# Tuning a minibinder against an OsmC family protein

The target is an OsmC family protein from Bacteroidota.

Target sequence: MTTEIIYQGELRCKATHERSKTVIATDAPVDNKGKGAAFSPSDLLAVALGTCIITTIGIKTDDWASESSFEGTRIEVTKTMSQDPRRVGQLDVDIYPPAGIQLDDKQRQIAENIAHTCPVAKSLHSDLKQNITFHW

The site lies in the target's loops, spanning an acidic, serine-rich stretch from D62 to G72 and a short segment from P98 to Q102. An 85-residue minibinder faces it with helices 2 and 3.

Starting binder: SNNSYSKAEVREVVRRIEASIAELERALRAGAKNEARIRHLLTILRNARENLLEVLRDGAEPQRARYLIRRGRKAVEAARKVLAD

All structures and binding changes here come from computation, not from experiment. Each mutant is built on, and compared with, the best design so far, called the working design. Substitutions are always in the binder, and the residues they contact belong to the target.

## 1. Positions 48 and 71

What follows from A48->R and R71->K? On helix 2, A48 has no steady partner; on helix 3, binder R71 forms salt bridges with target D62 and E71.

Predicted binding is improved, and both substitutions are kept. R48 bridges to target E71, while K71 bridges to D62 and hydrogen-bonds to its backbone. Giving each carboxylate its own positive partner plausibly helps.

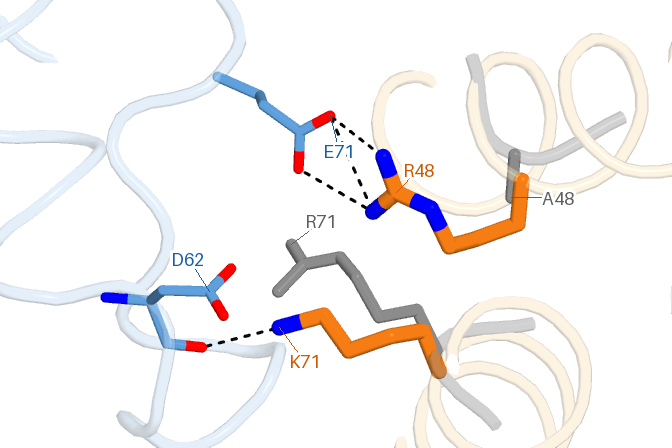
R71->K and A48->R beside target D62 and E71, with old side chains gray, new ones orange and target residues blue. Here and below, any dashes link polar atoms that lie close in one sampled model; the description keeps to bonds found in a majority of the models.

## 2. Positions 37, 47 and 67

How about R37->Y, N47->R and Y67->F? R37 rests against target Q102, N47 hydrogen-bonds to target E71, and Y67 both packs against and hydrogen-bonds to target D62.

This mutant is a far poorer predicted binder. Y37 reaches target E67 as well as Q102, and R47 bridges to E71, but F67 lacks the hydroxyl that bonded to D62. That loss may contribute, though the three effects cannot be separated.

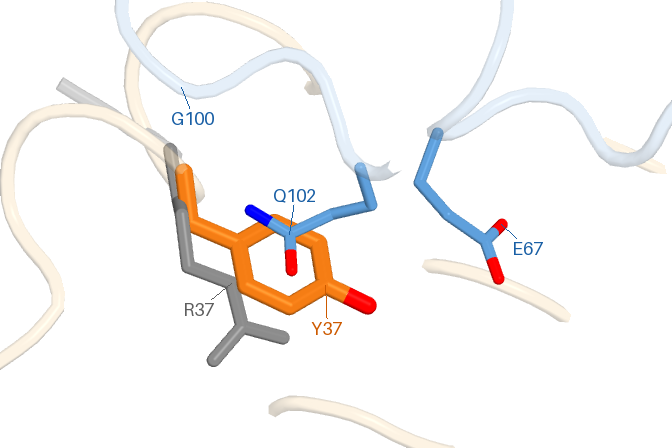
R37->Y with target E67, G100 and Q102.

## 3. Positions 44, 54 and 82

What do I44->V, E54->R and V82->L do? Only I44 touches the target steadily, at S69.

The mutant outperforms the working design in silico and replaces it. V44 only grazes the loop, and R54 and L82 find no steady partner, but binder H40, L41 and T43 gain packing on target S69, S66 and E71, respectively. The smaller valine may let helix 2 settle closer.

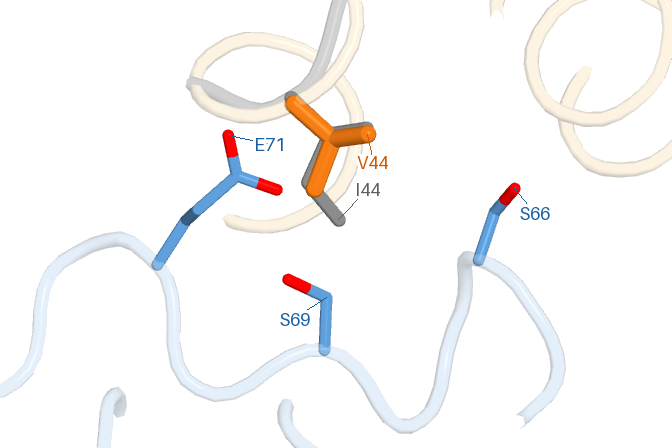
I44->V with target S66, S69 and E71.

## 4. Positions 71, 75 and 78

Where do K71->N, A75->M and A78->D lead? K71 holds target D62, the backbone of A75 hydrogen-bonds to target S66, and A78 brushes S66 and E67.

Predicted binding is sharply reduced. D78 hydrogen-bonds to S66, but N71 loses D62, M75 makes only glancing contact, and binder R48 loses its bridge to target E71. Leaving both acids without their positive partners is a likely cost.

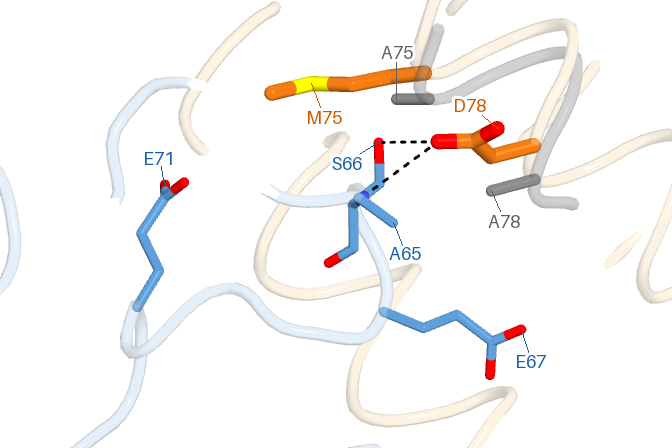
A78->D and A75->M with target A65, S66, E67 and E71.

## 5. Positions 70, 74 and 85

What about R70->A, K74->D and D85->E? K74 skims target S66, while R70 and the terminal D85 have no steady contact.

The result is a better predicted binder, and all three substitutions carry forward. D74 hydrogen-bonds to the side chain and backbone of S66, which binder R48 now bonds to as well. A short carboxylate suits a serine's hydroxyl and amide, perhaps enough to offset repulsion from nearby target E67.

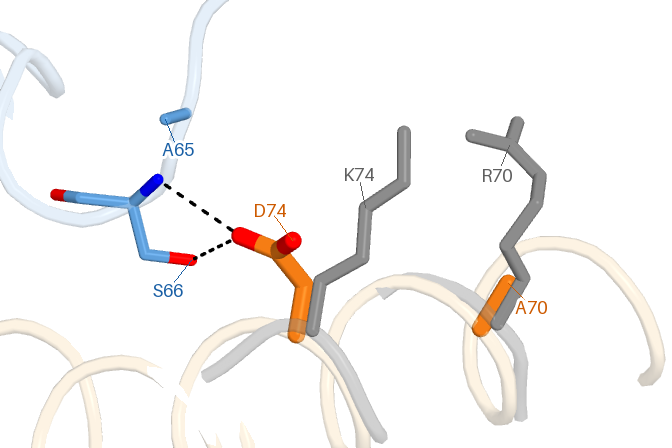
K74->D and R70->A with target A65 and S66.

## 6. Positions 47, 75 and 78

How does the interface respond to N47->A, A75->H and A78->M? N47 bonds to target E71, and both alanines lie beside target S66.

The combination is predicted to be very harmful, and no reliable bound arrangement emerges. Removing a hydrogen-bond donor while adding bulk against the loop could be responsible, but there are no trustworthy contacts to confirm it.

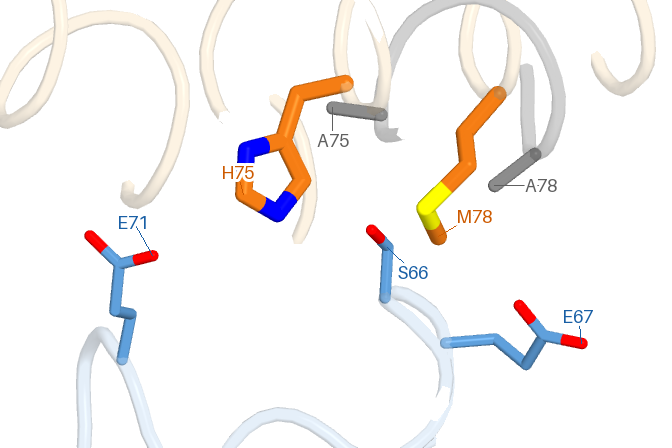
A78->M and A75->H with target S66, E67 and E71.

## 7. Positions 36, 71 and 74

What comes of A36->E, K71->R and D74->R? A36 sits against target A99, K71 pairs with target D62, and D74 bonds to target S66.

The mutant underperforms in silico. E36 still meets A99, and R71 bridges to target D62 and E71, but R74 hardly touches S66 and binder R48 loses its bond there. Extra positive charge apparently cannot replace those hydrogen bonds.

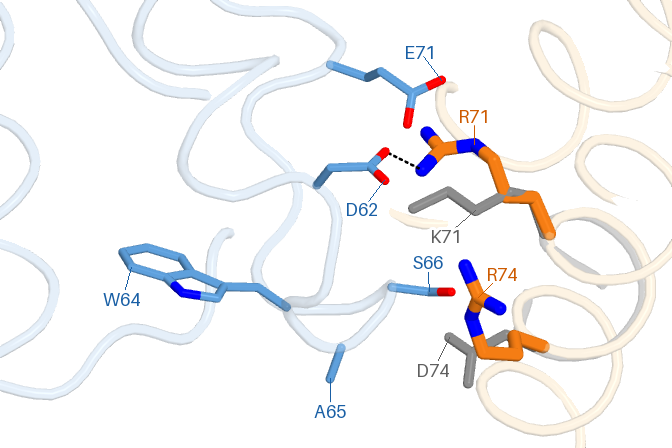
K71->R and D74->R with target D62, W64, A65, S66 and E71.

## 8. Positions 48, 67 and 74

What happens with R48->Q, Y67->L and D74->V? R48 engages target S66 and E71, Y67 engages target D62, and D74 engages S66.

Predicted binding is greatly reduced. Q48 has no steady partner, and L67 and V74 merely graze theirs. Aliphatic side chains cannot hydrogen-bond and glutamine carries no charge, so the probable cause is lost polar pairing across the site.

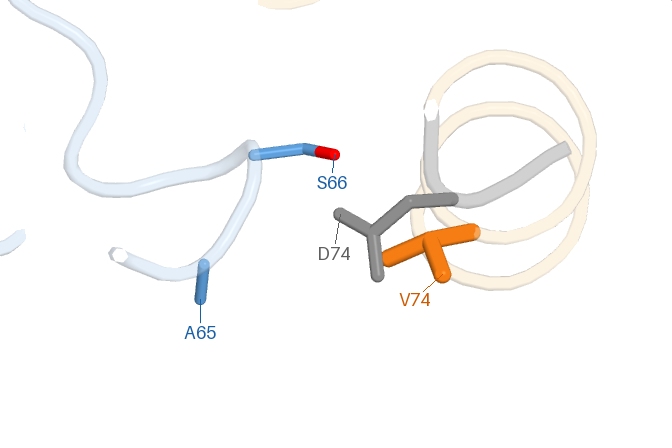
D74->V with target A65 and S66.

## 9. Positions 37, 40 and 47

What is the effect of R37->P, H40->N and N47->V? R37 lies against target G100 and Q102, and N47 bonds to target E71. H40 spans both loop segments, packing on target E67, P98, G100 and I101 and bonding to the S69 backbone.

This is a much poorer predicted binder, with no dependable placement on the target. Proline may distort helix 2, asparagine offers less surface than histidine, and valine has no side-chain donor; any could contribute.

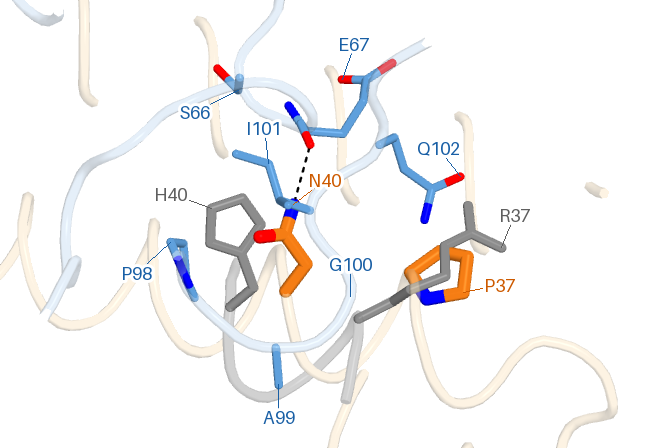
H40->N and R37->P with target S66, E67 and P98 through Q102.

## 10. Positions 41, 67 and 71

How do L41->A, Y67->E and K71->Q fare? L41 packs on target E67, while binder Y67 and K71 share target D62.

Together they are predicted to be strongly harmful. A41 loses contact, and Q71 hydrogen-bonds to D62 but supplies no charge. The new glutamate at binder position 67 sits close to that same aspartate, so attraction has probably turned into repulsion.

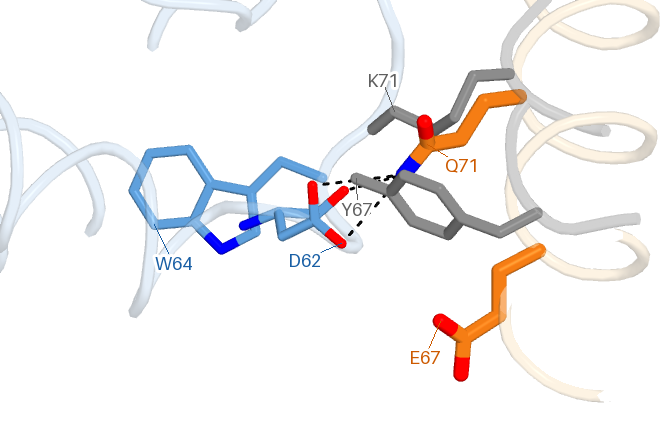
K71->Q and Y67->E with target D62 and W64.

## 11. Positions 41, 71 and 75

And L41->I, K71->R and A75->S? The outgoing residues contact target E67, D62 and S66, respectively.

Predicted binding is essentially unchanged, so the working design stays. I41 and S75 preserve the old contacts. R71 moves to the backbone of target W64, binder Y67 shifts to the D62 backbone, and binder K81 gains a bridge to target E67. These conservative substitutions seem to trade contacts evenly.

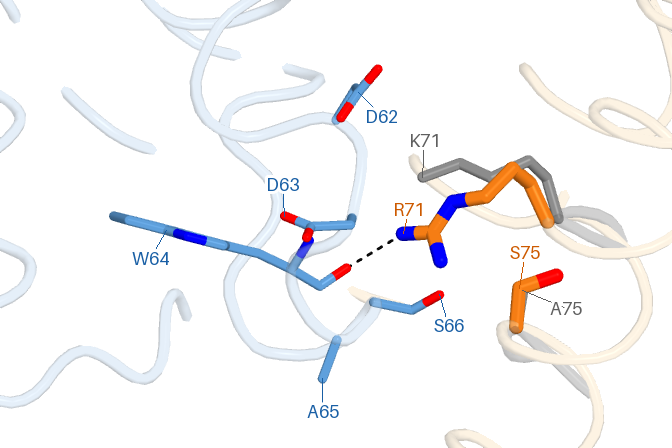
K71->R and A75->S with target D62 through S66.

## 12. Positions 48 and 75

What do leucines do, through R48->L and A75->L? R48 bonds to target S66 and bridges to target E71, while A75 meets S66 through its backbone.

The mutant badly underperforms in silico. L48 makes no steady contact, and L75 packs on S66 without the backbone bond. Binder K71 abandons target D62 for E71, and D74 loses the S66 backbone. Hydrophobic bulk appears to unsettle this polar network.

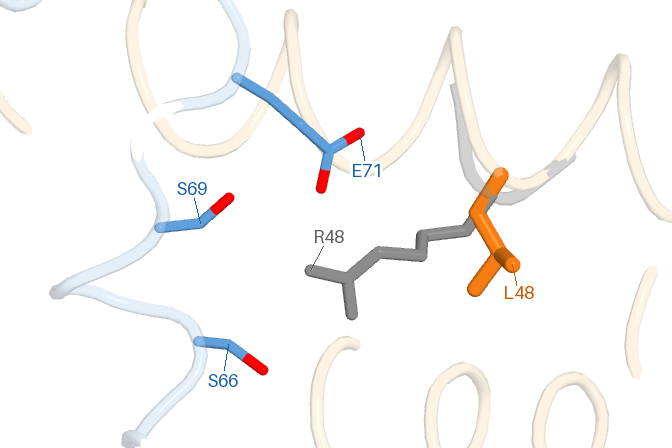
R48->L with target S66, S69 and E71.

## 13. Positions 37, 44 and 48

What results from R37->Q, V44->N and R48->L? R37 touches target G100 and Q102, V44 packs on target E71, and R48 binds S66 and E71.

Predicted binding is heavily reduced, and the model cannot place the binder with confidence. Helix 2 gives up two positive charges facing an acidic site, a plausible but unconfirmed explanation.

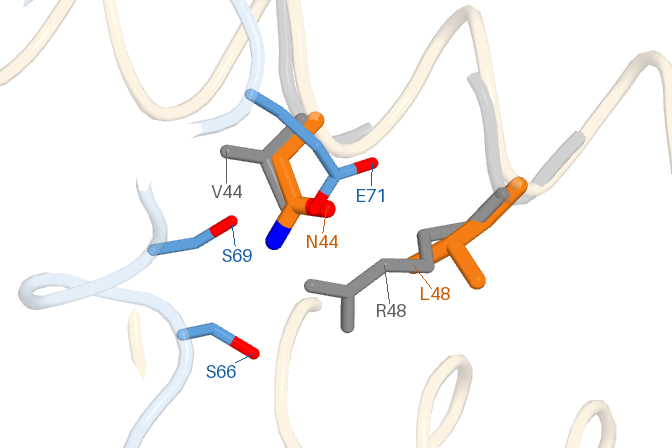
V44->N and R48->L, overlaid on the earlier design's pose, with target S66, S69 and E71.

## 14. Positions 37, 40 and 47

What about R37->S, H40->Y and N47->K? R37 meets target G100 and Q102, H40 nestles between the loop segments, and N47 bonds to target E71.

The set is predicted to be severely harmful, leaving no credible docked structure. Both a smaller and a larger residue at 40 have now accompanied this result, suggesting a particular fit for histidine, although positions 37 and 47 changed each time too.

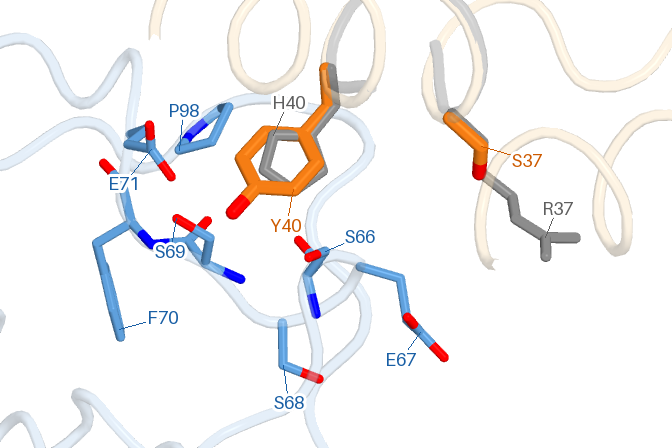
H40->Y and R37->S, overlaid on the earlier design's pose, with target S66 through E71 and P98.

## 15. Positions 48, 67 and 71

Where do R48->L, Y67->R and K71->R take the design? R48 serves target S66 and E71, while binder Y67 and K71 serve target D62.

This mutant is a poorer predicted binder. R67 and R71 both bridge to D62, but L48 has no steady partner. The drop is smaller than in other mutants containing L48, so added charge at D62 may partly compensate.

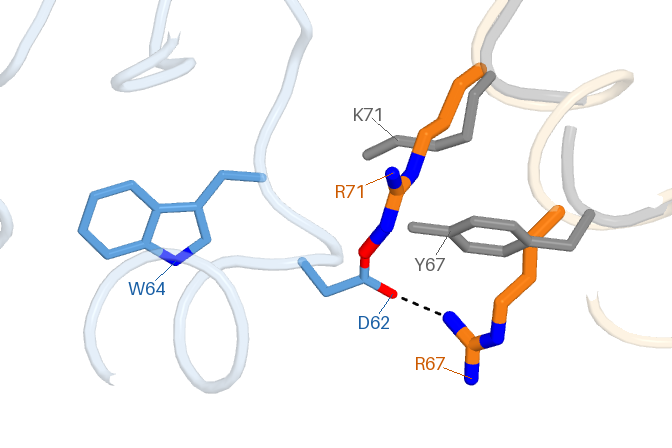
K71->R and Y67->R with target D62 and W64.

## 16. Positions 71 and 74

What do K71->R and D74->R do with A36 left in place? K71 pairs with target D62, and D74 bonds to target S66.

Predicted binding is reduced, as in mutant 7, so E36 is not needed for that decline. R71 keeps D62 and adds target E71, yet R74 and binder R48 make no hydrogen bond to S66. Since mutant 11 tolerates R71, position 74 is the likelier cause.

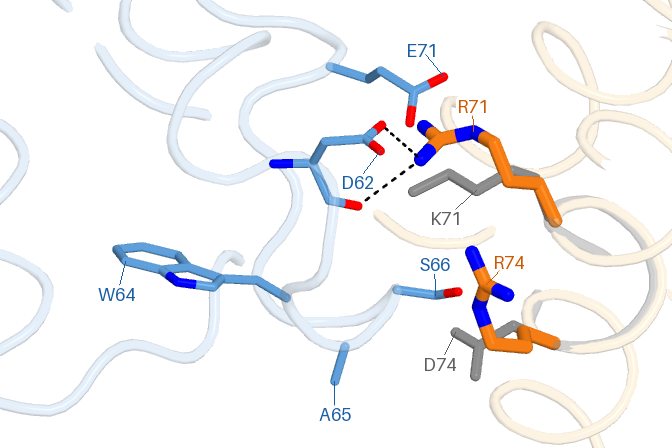
K71->R and D74->R with target D62, W64, A65, S66 and E71.

## 17. Positions 36, 67 and 75

How do A36->Q, Y67->M and A75->L play out? The original residues contact target A99, D62 and S66, respectively.

The mutant underperforms in silico by a wide margin. Q36 keeps A99, but M67 loses D62, L75 packs on S66 without bonding to it, and binder R48 lets go of S66. Again, nonpolar side chains seem poor replacements for hydrogen bonds here.

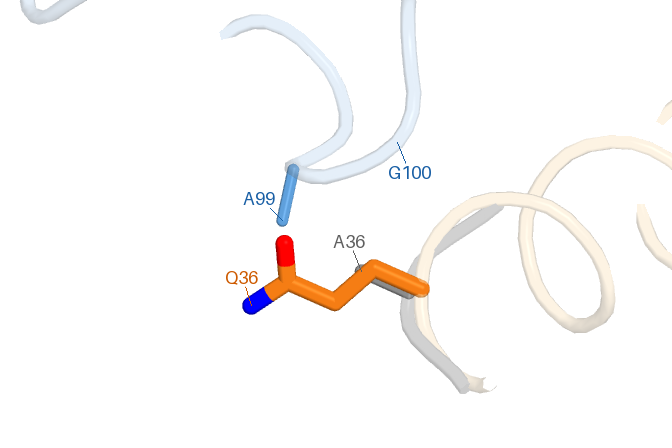
A36->Q with target A99 and G100.

## 18. Positions 37, 74 and 78

What follows from R37->K, D74->Y and A78->E? R37 covers target G100 and Q102, D74 bonds to target S66, and A78 lightly touches S66 and E67.

Predicted binding is much reduced. K37 retains only Q102, Y74 just skims S66, and binder R48 loses its bond there. E78 hydrogen-bonds to S66 and the backbone of target E67 but lies near that residue's negative charge. Moving the acid one helical turn apparently does not reproduce what D74 provides.

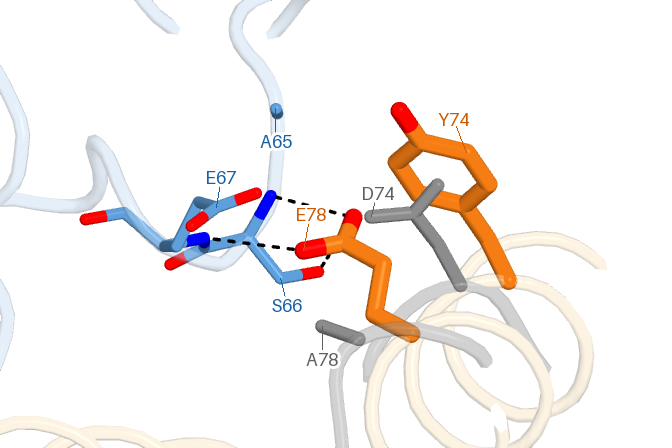
A78->E and D74->Y with target A65, S66 and E67.

## What this target wants

The best design is mutant 5, a far better predicted binder than the start, with a confidently modelled interface. It carries I44->V, A48->R, E54->R, R70->A, R71->K, K74->D, V82->L and D85->E.

Final binder: SNNSYSKAEVREVVRRIEASIAELERALRAGAKNEARIRHLLTVLRNRRENLLRVLRDGAEPQRARYLIAKGRDAVEAARKLLAE

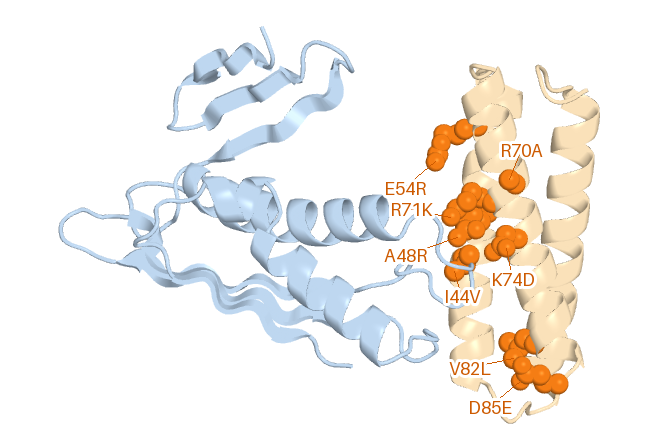
The whole final complex, with the target pale blue, the binder pale orange and side chains that differ from the start as orange spheres.

Because substitutions come in groups, each position's role is an inference. The predictions favor a positive partner for each of two target acids: binder R48 for E71, supported by N47, and binder K71 for D62, supported by Y67. Arginine can be tolerated at binder position 71. For target S66, they favor a short hydrogen-bond acceptor, binder D74, together with R48 and a small alanine or serine at 75.

On helix 2, they favor keeping H40 between the loop segments, R37 against target G100 and Q102, and A36 against target A99, with aliphatic packing from leucine or isoleucine at 41 and valine at 44.

They disfavor bulk at binder position 75, acids at 67 or 78, uncharged residues at 48 or 71, and replacing D74. Above all, they discourage trading the polar contacts around target D62, S66 and E71 for hydrophobic ones.